# A nanobody against a DUF2935 domain-containing protein

The surface this nanobody covers is mostly helical, with leucine, isoleucine and phenylalanine side chains lying among glutamates. It belongs to a DUF2935 domain-containing protein from Bacillota. All structures and outcomes here are predicted by a model, and none comes from an experiment.

Target sequence: MLKEDYLRILSFITQEEIYSINPIYHHLLWLPDAAGHAGAISDSLDKIEKTLKEISNGFVETFDSMHIRATELYGYMRTGVMEFPALNRLNMDVEKEMTLFKGFLKELEELIKNKEVLGTLTPLFIDHMYREECYYLTKLSQVSGVTQPKCDPTKERNE

Starting nanobody: QVQLVESGGGLAKPGGSLRLSCVATGTIFKLLGAGWYRQAPGKDRELVAEISLSGSTDYADSVKGRFTISRDDAKNAVYLQMSDLKSEDTAVYYCNIGAIVRRGGTLRYGDYWGQGTRVTVSS

Predicted starting complex, target first:
Amino acid sequence: MLKEDYLRILSFITQEEIYSINPIYHHLLWLPDAAGHAGAISDSLDKIEKTLKEISNGFVETFDSMHIRATELYGYMRTGVMEFPALNRLNMDVEKEMTLFKGFLKELEELIKNKEVLGTLTPLFIDHMYREECYYLTKLSQVSGVTQPKCDPTKERNE
Amino acid sequence: QVQLVESGGGLAKPGGSLRLSCVATGTIFKLLGAGWYRQAPGKDRELVAEISLSGSTDYADSVKGRFTISRDDAKNAVYLQMSDLKSEDTAVYYCNIGAIVRRGGTLRYGDYWGQGTRVTVSS
Repeated sequence: MLKEDYLRILSFITQEEIYSINPIYHHLLWLPDAAGHAGAISDSLDKIEKTLKEISNGFVETFDSMHIRATELYGYMRTGVMEFPALNRLNMDVEKEMTLFKGFLKELEELIKNKEVLGTLTPLFIDHMYREECYYLTKLSQVSGVTQPKCDPTKERNE
Repeated sequence: QVQLVESGGGLAKPGGSLRLSCVATGTIFKLLGAGWYRQAPGKDRELVAEISLSGSTDYADSVKGRFTISRDDAKNAVYLQMSDLKSEDTAVYYCNIGAIVRRGGTLRYGDYWGQGTRVTVSS
């Protein structure tokens, strides 16, 4: 059974709820994943790549901070409040930071292809991360007021 | 903090040439990749040309052989030499630069866009 088949089944069971899913669930799922990707980049860079490691670690800190914000808002939401200005702010902050991270991934992919960075990173690994972050933003745009991203997470990798 | 100043657009005849310039100013530690995009009326913004830190270039099929992207890192500048202009090149051209910037005592990645410069090619 494909991932898409699972999502379709959920839609039949909770049809109206899946179209109105609160963005907080996307943040709780995908912010740890984004932090993990940024951390893996830092760990895979050679020790002499201090500038790129510093940038990557900055993304880790920001995504971890946003995940804490999401966790706190989720706790507050469990008391029955479904909409807050703070959630709207988190959505916009995630959109902004994730857009920056996607740009960084594209820059890093080019550096790797041109053999301008030392470490164990591959273009395939970076493209995988890019597609997942694009998917996150796409899902976020469907359930919040953030702009739909200009990427297609299902696009073929024929470059 | 970081500003991109685009120049060099204007009116050209078919077969003519223009040279676009994009100069980045501000708290830039290092330029990374850069590119030129364009948006014609009623169309989505599309990539025209891009150049990596090492000088490796890539072009849209519609401009290959006619446009040349270049960079001058000492001036924090990116250029687009446009030759053999065609009416289909009419658009607003935007500079895009990825850069490492100093923010709050740390180095961060930033992605910056110019405000656009209009190129009109009329027969």

Residues are numbered sequentially along each chain, without an antibody scheme. In the binder's CDR1, Leu32 rests against target Glu107, which also forms a hydrogen bond with the backbone of binder Gly33. In CDR2, Ser54 hydrogen-bonds to target Glu116. CDR3 meets the target through Ile100, Leu107, Arg108 and Tyr109.

## CDR3 and the helical face

Binder Arg108 forms a salt bridge with target Glu97. What happens with R108F? The variant is expected to be a much weaker binder than the start, and the model cannot place it reliably on the target. Phenylalanine has no charge to offer a glutamate, so losing arginine's charge or polar character near this acidic surface is a plausible cause.

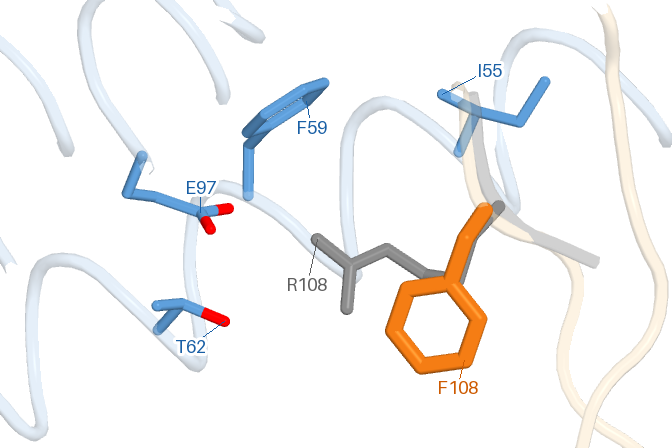
R108F is shown with target Ile55, Phe59, Thr62 and Glu97, with the old side chain gray, the new one orange and target residues blue. Throughout, dashed lines are the polar contacts of just the one model drawn; the text follows the consensus of the predictions, so the two can differ.

How does L32F+S56R+V101T+Y109F compare with the start? Binder Leu32 lies against target Glu107, the binder's Ser56 and Val101 make no lasting contact, and its Tyr109 covers target Phe59, Leu100, Gly103, Phe104 and Glu107. The combination comes out behind in the prediction. In the binder, Phe32 still meets target Glu107, Arg56 pairs with target Glu110, and Thr101 stays free. However, Phe109 lets go of target Phe59 and Leu100, and binder Ile100 leaves target Thr51. Thinner packing may be responsible, though no single mutation can be blamed.

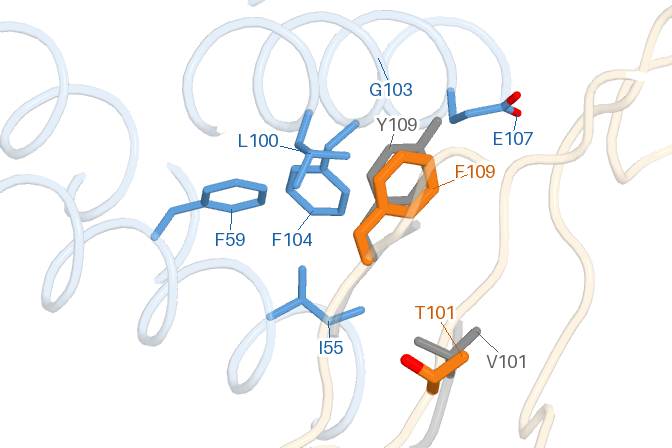
Y109F and V101T appear with target Ile55, Phe59, Leu100, Gly103, Phe104 and Glu107.

What does R108Q+Y109S do, replacing both the arginine paired with target Glu97 and the tyrosine lying over target Gly103 and Phe104? It is predicted to diminish binding sharply, and no dependable arrangement of the complex emerges. Glutamine is neutral and serine is far too small to replace a ring, so either loss could contribute.

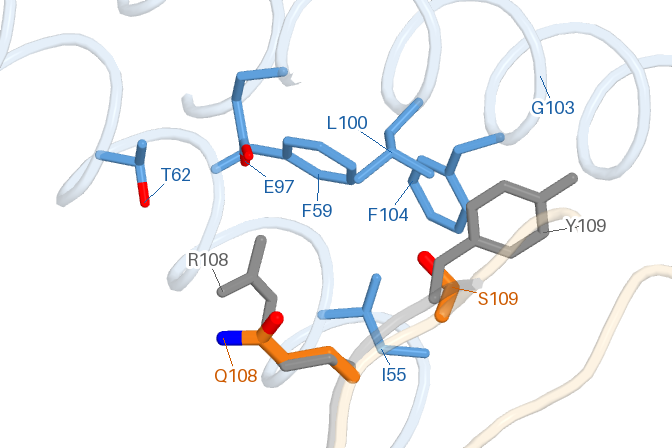
R108Q+Y109S is overlaid on the earlier design's pose, with target Ile55, Phe59, Thr62, Glu97, Leu100, Gly103 and Phe104.

Binder Leu107 sits against target Thr51 and Glu54, and its backbone hydrogen-bonds to that glutamate. What follows from L107H? This mutation is expected to enhance affinity, and it becomes part of the best design so far. Histidine keeps the backbone bond and the contact with target Thr51 while adding a hydrogen bond to target Glu54. A polar ring probably suits the neighboring carboxylate better than leucine does.

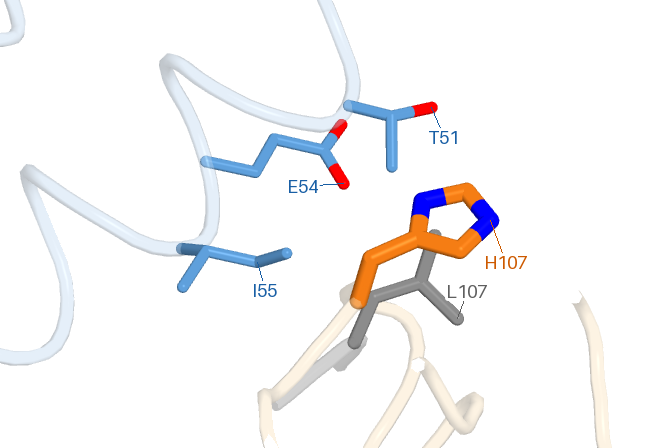
L107H is drawn beside target Thr51, Glu54 and Ile55.

## The margins of CDR2 and CDR3

Binder Leu53 only grazes target Leu111 and Glu116. How does L53F fare? It comes out far behind the L107H design in the prediction, with no trustworthy placement on the target. The larger, rigid ring may not fit here, although the original light contacts do little to explain so large an effect.

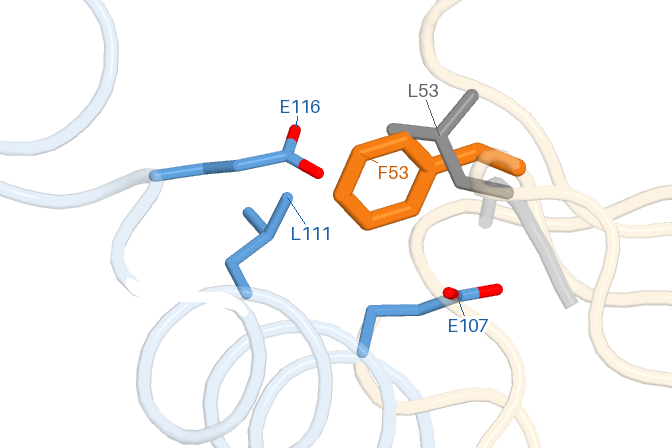
L53F is superimposed on the earlier design's pose near target Glu107, Leu111 and Glu116.

In the best design so far, binder Thr106 brushes target Glu54, and binder Arg108 now just skims target Ile55. What is the effect of T106S+R108L? A much weaker binder is expected. The new serine and leucine make the same faint contacts, which leaves the result unexplained. As in the earlier replacements of binder Arg108, a positive charge disappears, and it might matter even without a steady salt bridge.

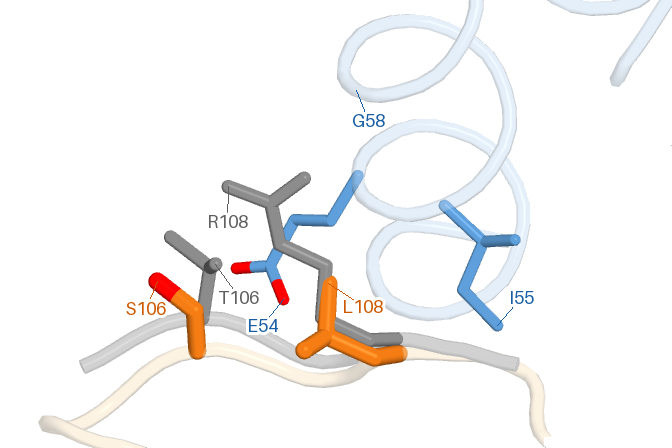
T106S+R108L is shown with target Glu54, Ile55 and Gly58.

Where does S56R+G98R+T106R+Y109F land? Beforehand, the binder's Ser56 has no regular partner, its Gly98 and Thr106 lightly touch target Glu107 and Glu54 respectively, and its Tyr109 covers target Leu100, Gly103, Phe104 and Glu107. The set is predicted to boost binding, and all four mutations are carried forward.

The binder's Arg56, Arg98 and Arg106 form salt bridges with target Glu110, Glu107 and Glu61 respectively. Its Phe109 keeps the tyrosine's contacts and reaches target Phe59, while its Ser52 now packs against and hydrogen-bonds to target Glu110. Charge complementarity is a likely reason. S56R and Y109F also appeared in a losing combination, so their individual value is uncertain.

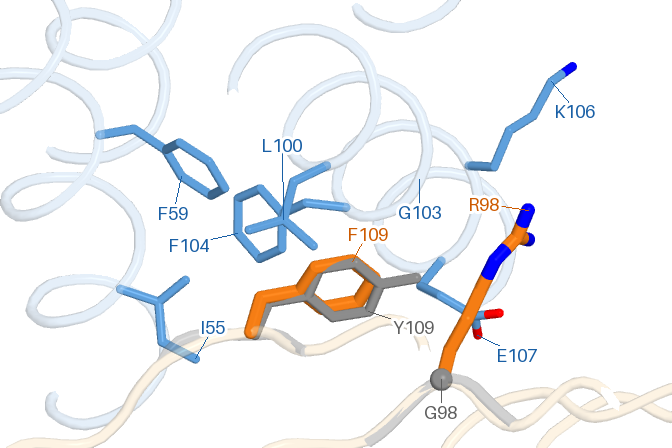
Y109F and G98R are drawn with target Ile55, Phe59, Leu100, Gly103, Phe104, Lys106 and Glu107.

## CDR1 and CDR2 along target Glu107 to Glu116

Binder Gly55 has no consistent contact with the target. What does G55R bring? Predicted binding is about the same, and the mutation is not kept. The arginine finds no partner either, although binder Ser54 gains a hydrogen bond to target Glu110. Extra positive charge apparently does not help at every position.

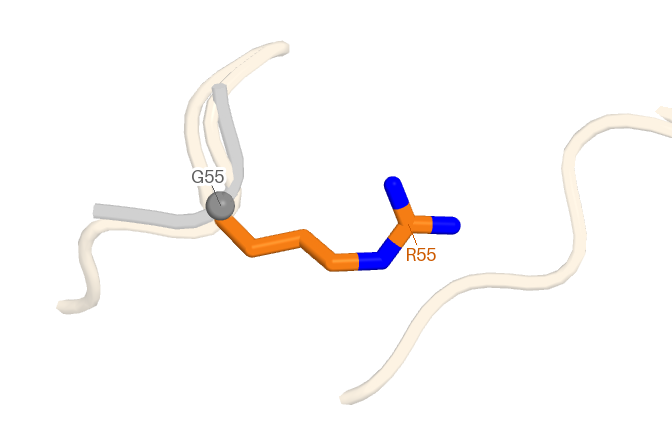
G55R is shown with no target residue near enough to draw.

Binder Phe29 makes glancing contact with target Thr51, as binder Leu53 does with target Leu111 and Glu116. How does F29K+L53A turn out? The pair comes out ahead in the prediction and joins the best design so far. Neither new side chain holds on to the target. Instead, binder Lys30 gains a salt bridge with target Glu116 and binder Ser54 a hydrogen bond to target Glu110, while binder Phe109 loses touch with target Phe59. Removing hydrophobic bulk may let the loops settle differently, which would fit the L53F result, but this trial does not separate the two mutations.

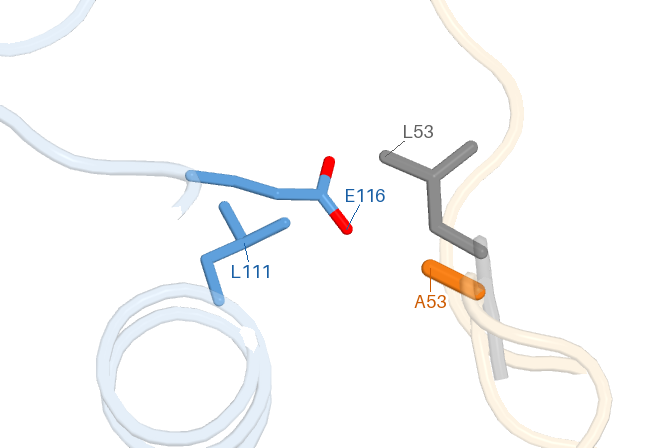
L53A appears beside target Leu111 and Glu116.

What happens when R56N replaces the binder arginine that pairs with target Glu110? Expected affinity hardly changes, so arginine stays. Asparagine hydrogen-bonds to the same glutamate, and binder Ser54 comes to rest against target Asn114. Either these contacts compensate or the salt bridge contributes little.

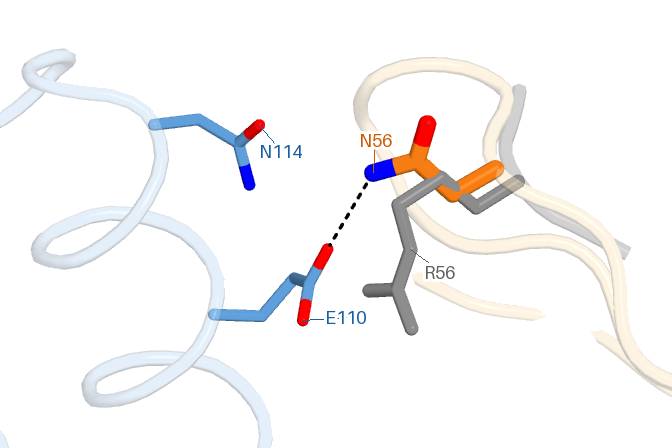
R56N is drawn with target Glu110 and Asn114.

Binder Leu32 lies against target Glu107. What comes of L32K? It is expected to reduce affinity greatly. The lysine still packs against the glutamate but forms no salt bridge with it, and binder Lys30 loses its pairing with target Glu116. This position may need a nonpolar side chain, or another positive charge may unsettle a loop that already carries the binder's Lys29 and Lys30.

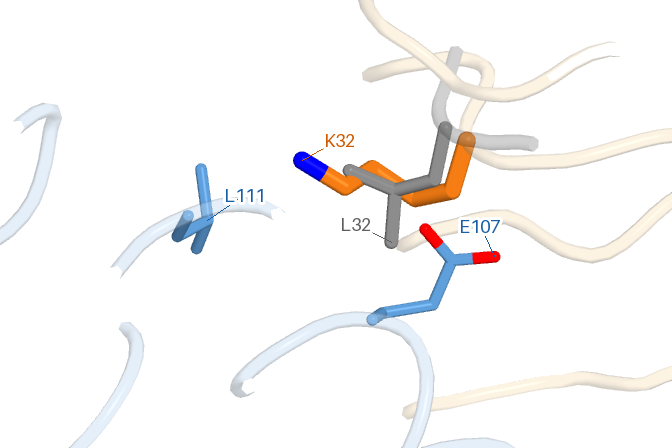
L32K is shown next to target Glu107 and Leu111.

The backbone of binder Gly33 hydrogen-bonds to target Glu107, and binder Ser54 bonds to target Glu110 and Asn114. How does G33D+S54M compare? The prediction puts it far behind, and the nanobody shifts on the target. Aspartate keeps the backbone bond but presses its negative charge against target Glu107, while methionine only brushes target Asn114 and Glu116. The binder also loses the salt bridge from its Lys30, the packing of its Ser52 and the backbone bond from its His107. Charge repulsion and the missing serine hydroxyl are both plausible causes.

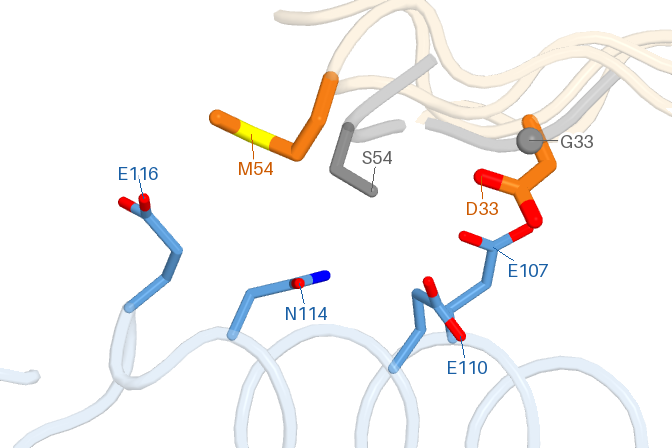
G33D+S54M appears with target Glu107, Glu110, Asn114 and Glu116.

What if R56S restores the starting serine in place of the arginine paired with target Glu110? The designs come out roughly level in the prediction, and arginine is retained. Serine makes no lasting contact, and binder Ser54 loses its bond to target Glu110. With nothing evident to replace it, the salt bridge appears dispensable.

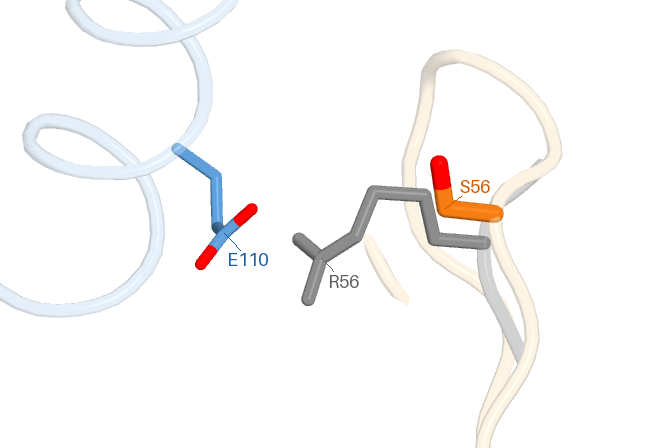
R56S is drawn beside target Glu110.

How does R56K fare, exchanging that same partner of target Glu110 for another basic residue? Predicted binding is again essentially unchanged, and the best design so far stands. Lysine finds no steady partner, and the binder's Ser52 and Ser54 lose their hydrogen bonds to target Glu110. Together, the substitutions at binder position 56 suggest that these polar contacts add little.

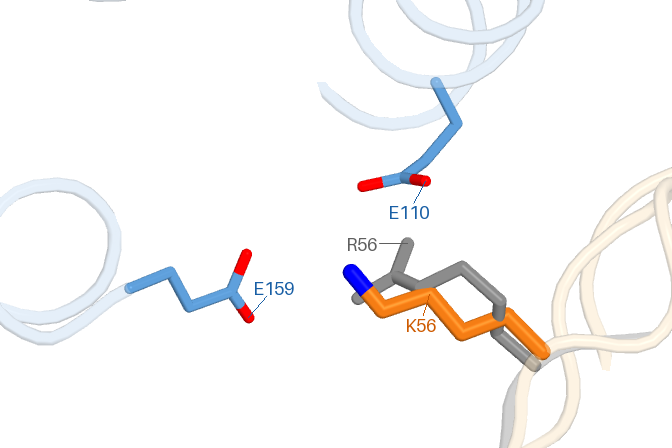
R56K is shown with target Glu110 and Glu159.

## The hydrophobic patch and its surroundings

What is the result of G33L+S54T+R106F+F109L? The binder's Gly33 bonds to target Glu107, its Ser54 to target Glu110 and Asn114, and its Arg106 to target Glu61, while its Phe109 covers target Leu100, Gly103, Phe104 and Glu107. These mutations are predicted to diminish binding severely, leaving no reliable bound structure. Crowding where glycine was, a lost salt bridge and a missing aromatic ring could each play a part.

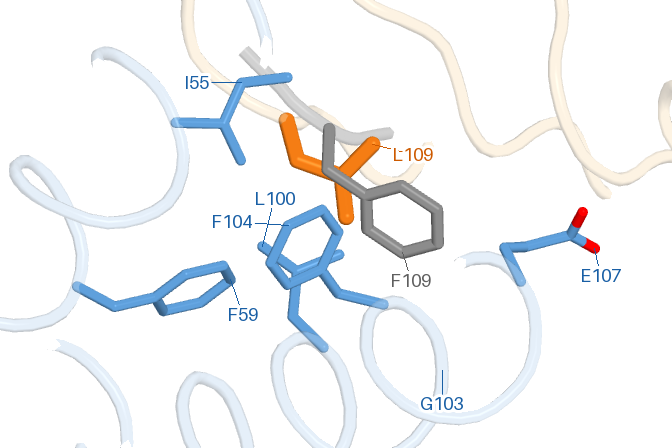
F109L appears with target Ile55, Phe59, Leu100, Gly103, Phe104 and Glu107.

The binder's Arg56 pairs with target Glu110, its Ile100 rests on target Thr51 and Ile55, its Gly105 grazes target Glu54, and its Phe109 covers the patch around target Phe104. What does R56F+I100Q+G105A+F109N do? The variant is expected to be a far weaker binder, and its position on the target is uncertain. Polar amides probably suit the hydrophobic surface poorly, though the four effects cannot be disentangled.

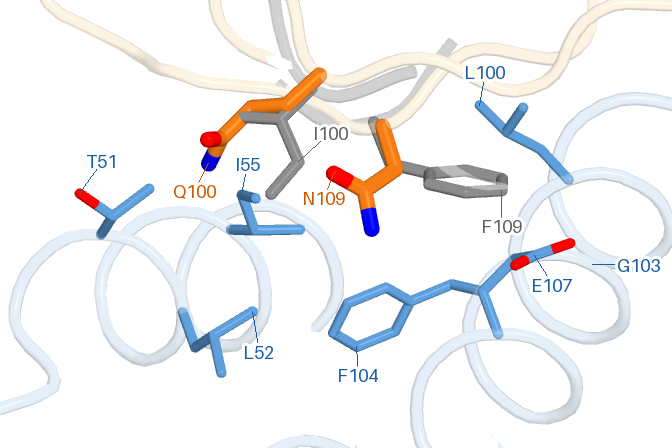
F109N and I100Q are overlaid on the earlier design's pose, with target Thr51, Leu52, Ile55, Leu100, Gly103, Phe104 and Glu107.

## The whole interface

The best design overall carries F29K+L53A+S56R+G98R+T106R+L107H+Y109F. It is expected to be a much stronger binder than the start, and its interface is modelled with confidence.

Final nanobody: QVQLVESGGGLAKPGGSLRLSCVATGTIKKLLGAGWYRQAPGKDRELVAEISASGRTDYADSVKGRFTISRDDAKNAVYLQMSDLKSEDTAVYYCNIRAIVRRGGRHRFGDYWGQGTRVTVSS

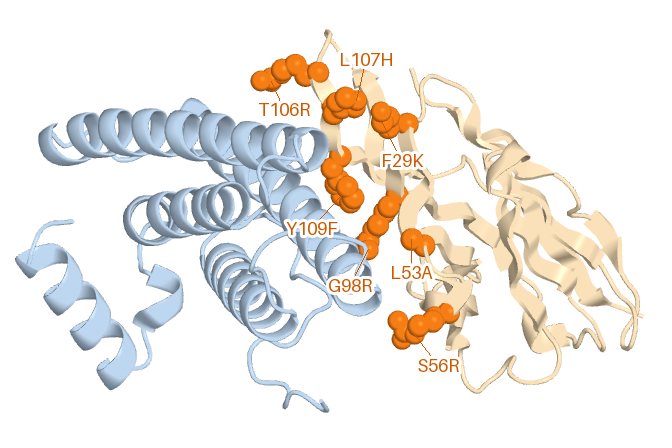
The final complex shows the target in pale blue and the binder in pale orange, with side chains that differ from the start as orange spheres.

The predictions favor a hydrophobic center bordered by partners for the target's glutamates. At the center, an aromatic ring at binder position 109 covers target Leu100, Gly103 and Phe104, and binder Ile100 meets target Thr51 and Ile55. Target Glu107 is held by the binder's Leu32, Gly33 backbone and Arg98. Farther out, the binder's His107, Arg106 and Lys30 engage target Glu54, Glu61 and Glu116 respectively, and its Ser52 and Ser54 bond to target Glu110. Only the histidine's benefit is isolated by a single mutation.

On the binder, the predictions also favor keeping Arg108 and a modest side chain at position 53, while position 56 accepts arginine, lysine, asparagine or serine. They disfavor phenylalanine at 53 or 108 and lysine at 32. Combinations that put an acidic or bulky residue at 33, or remove the ring at 109, also fall far behind. Positive charge appears useful on this acidic surface only where the geometry accommodates it.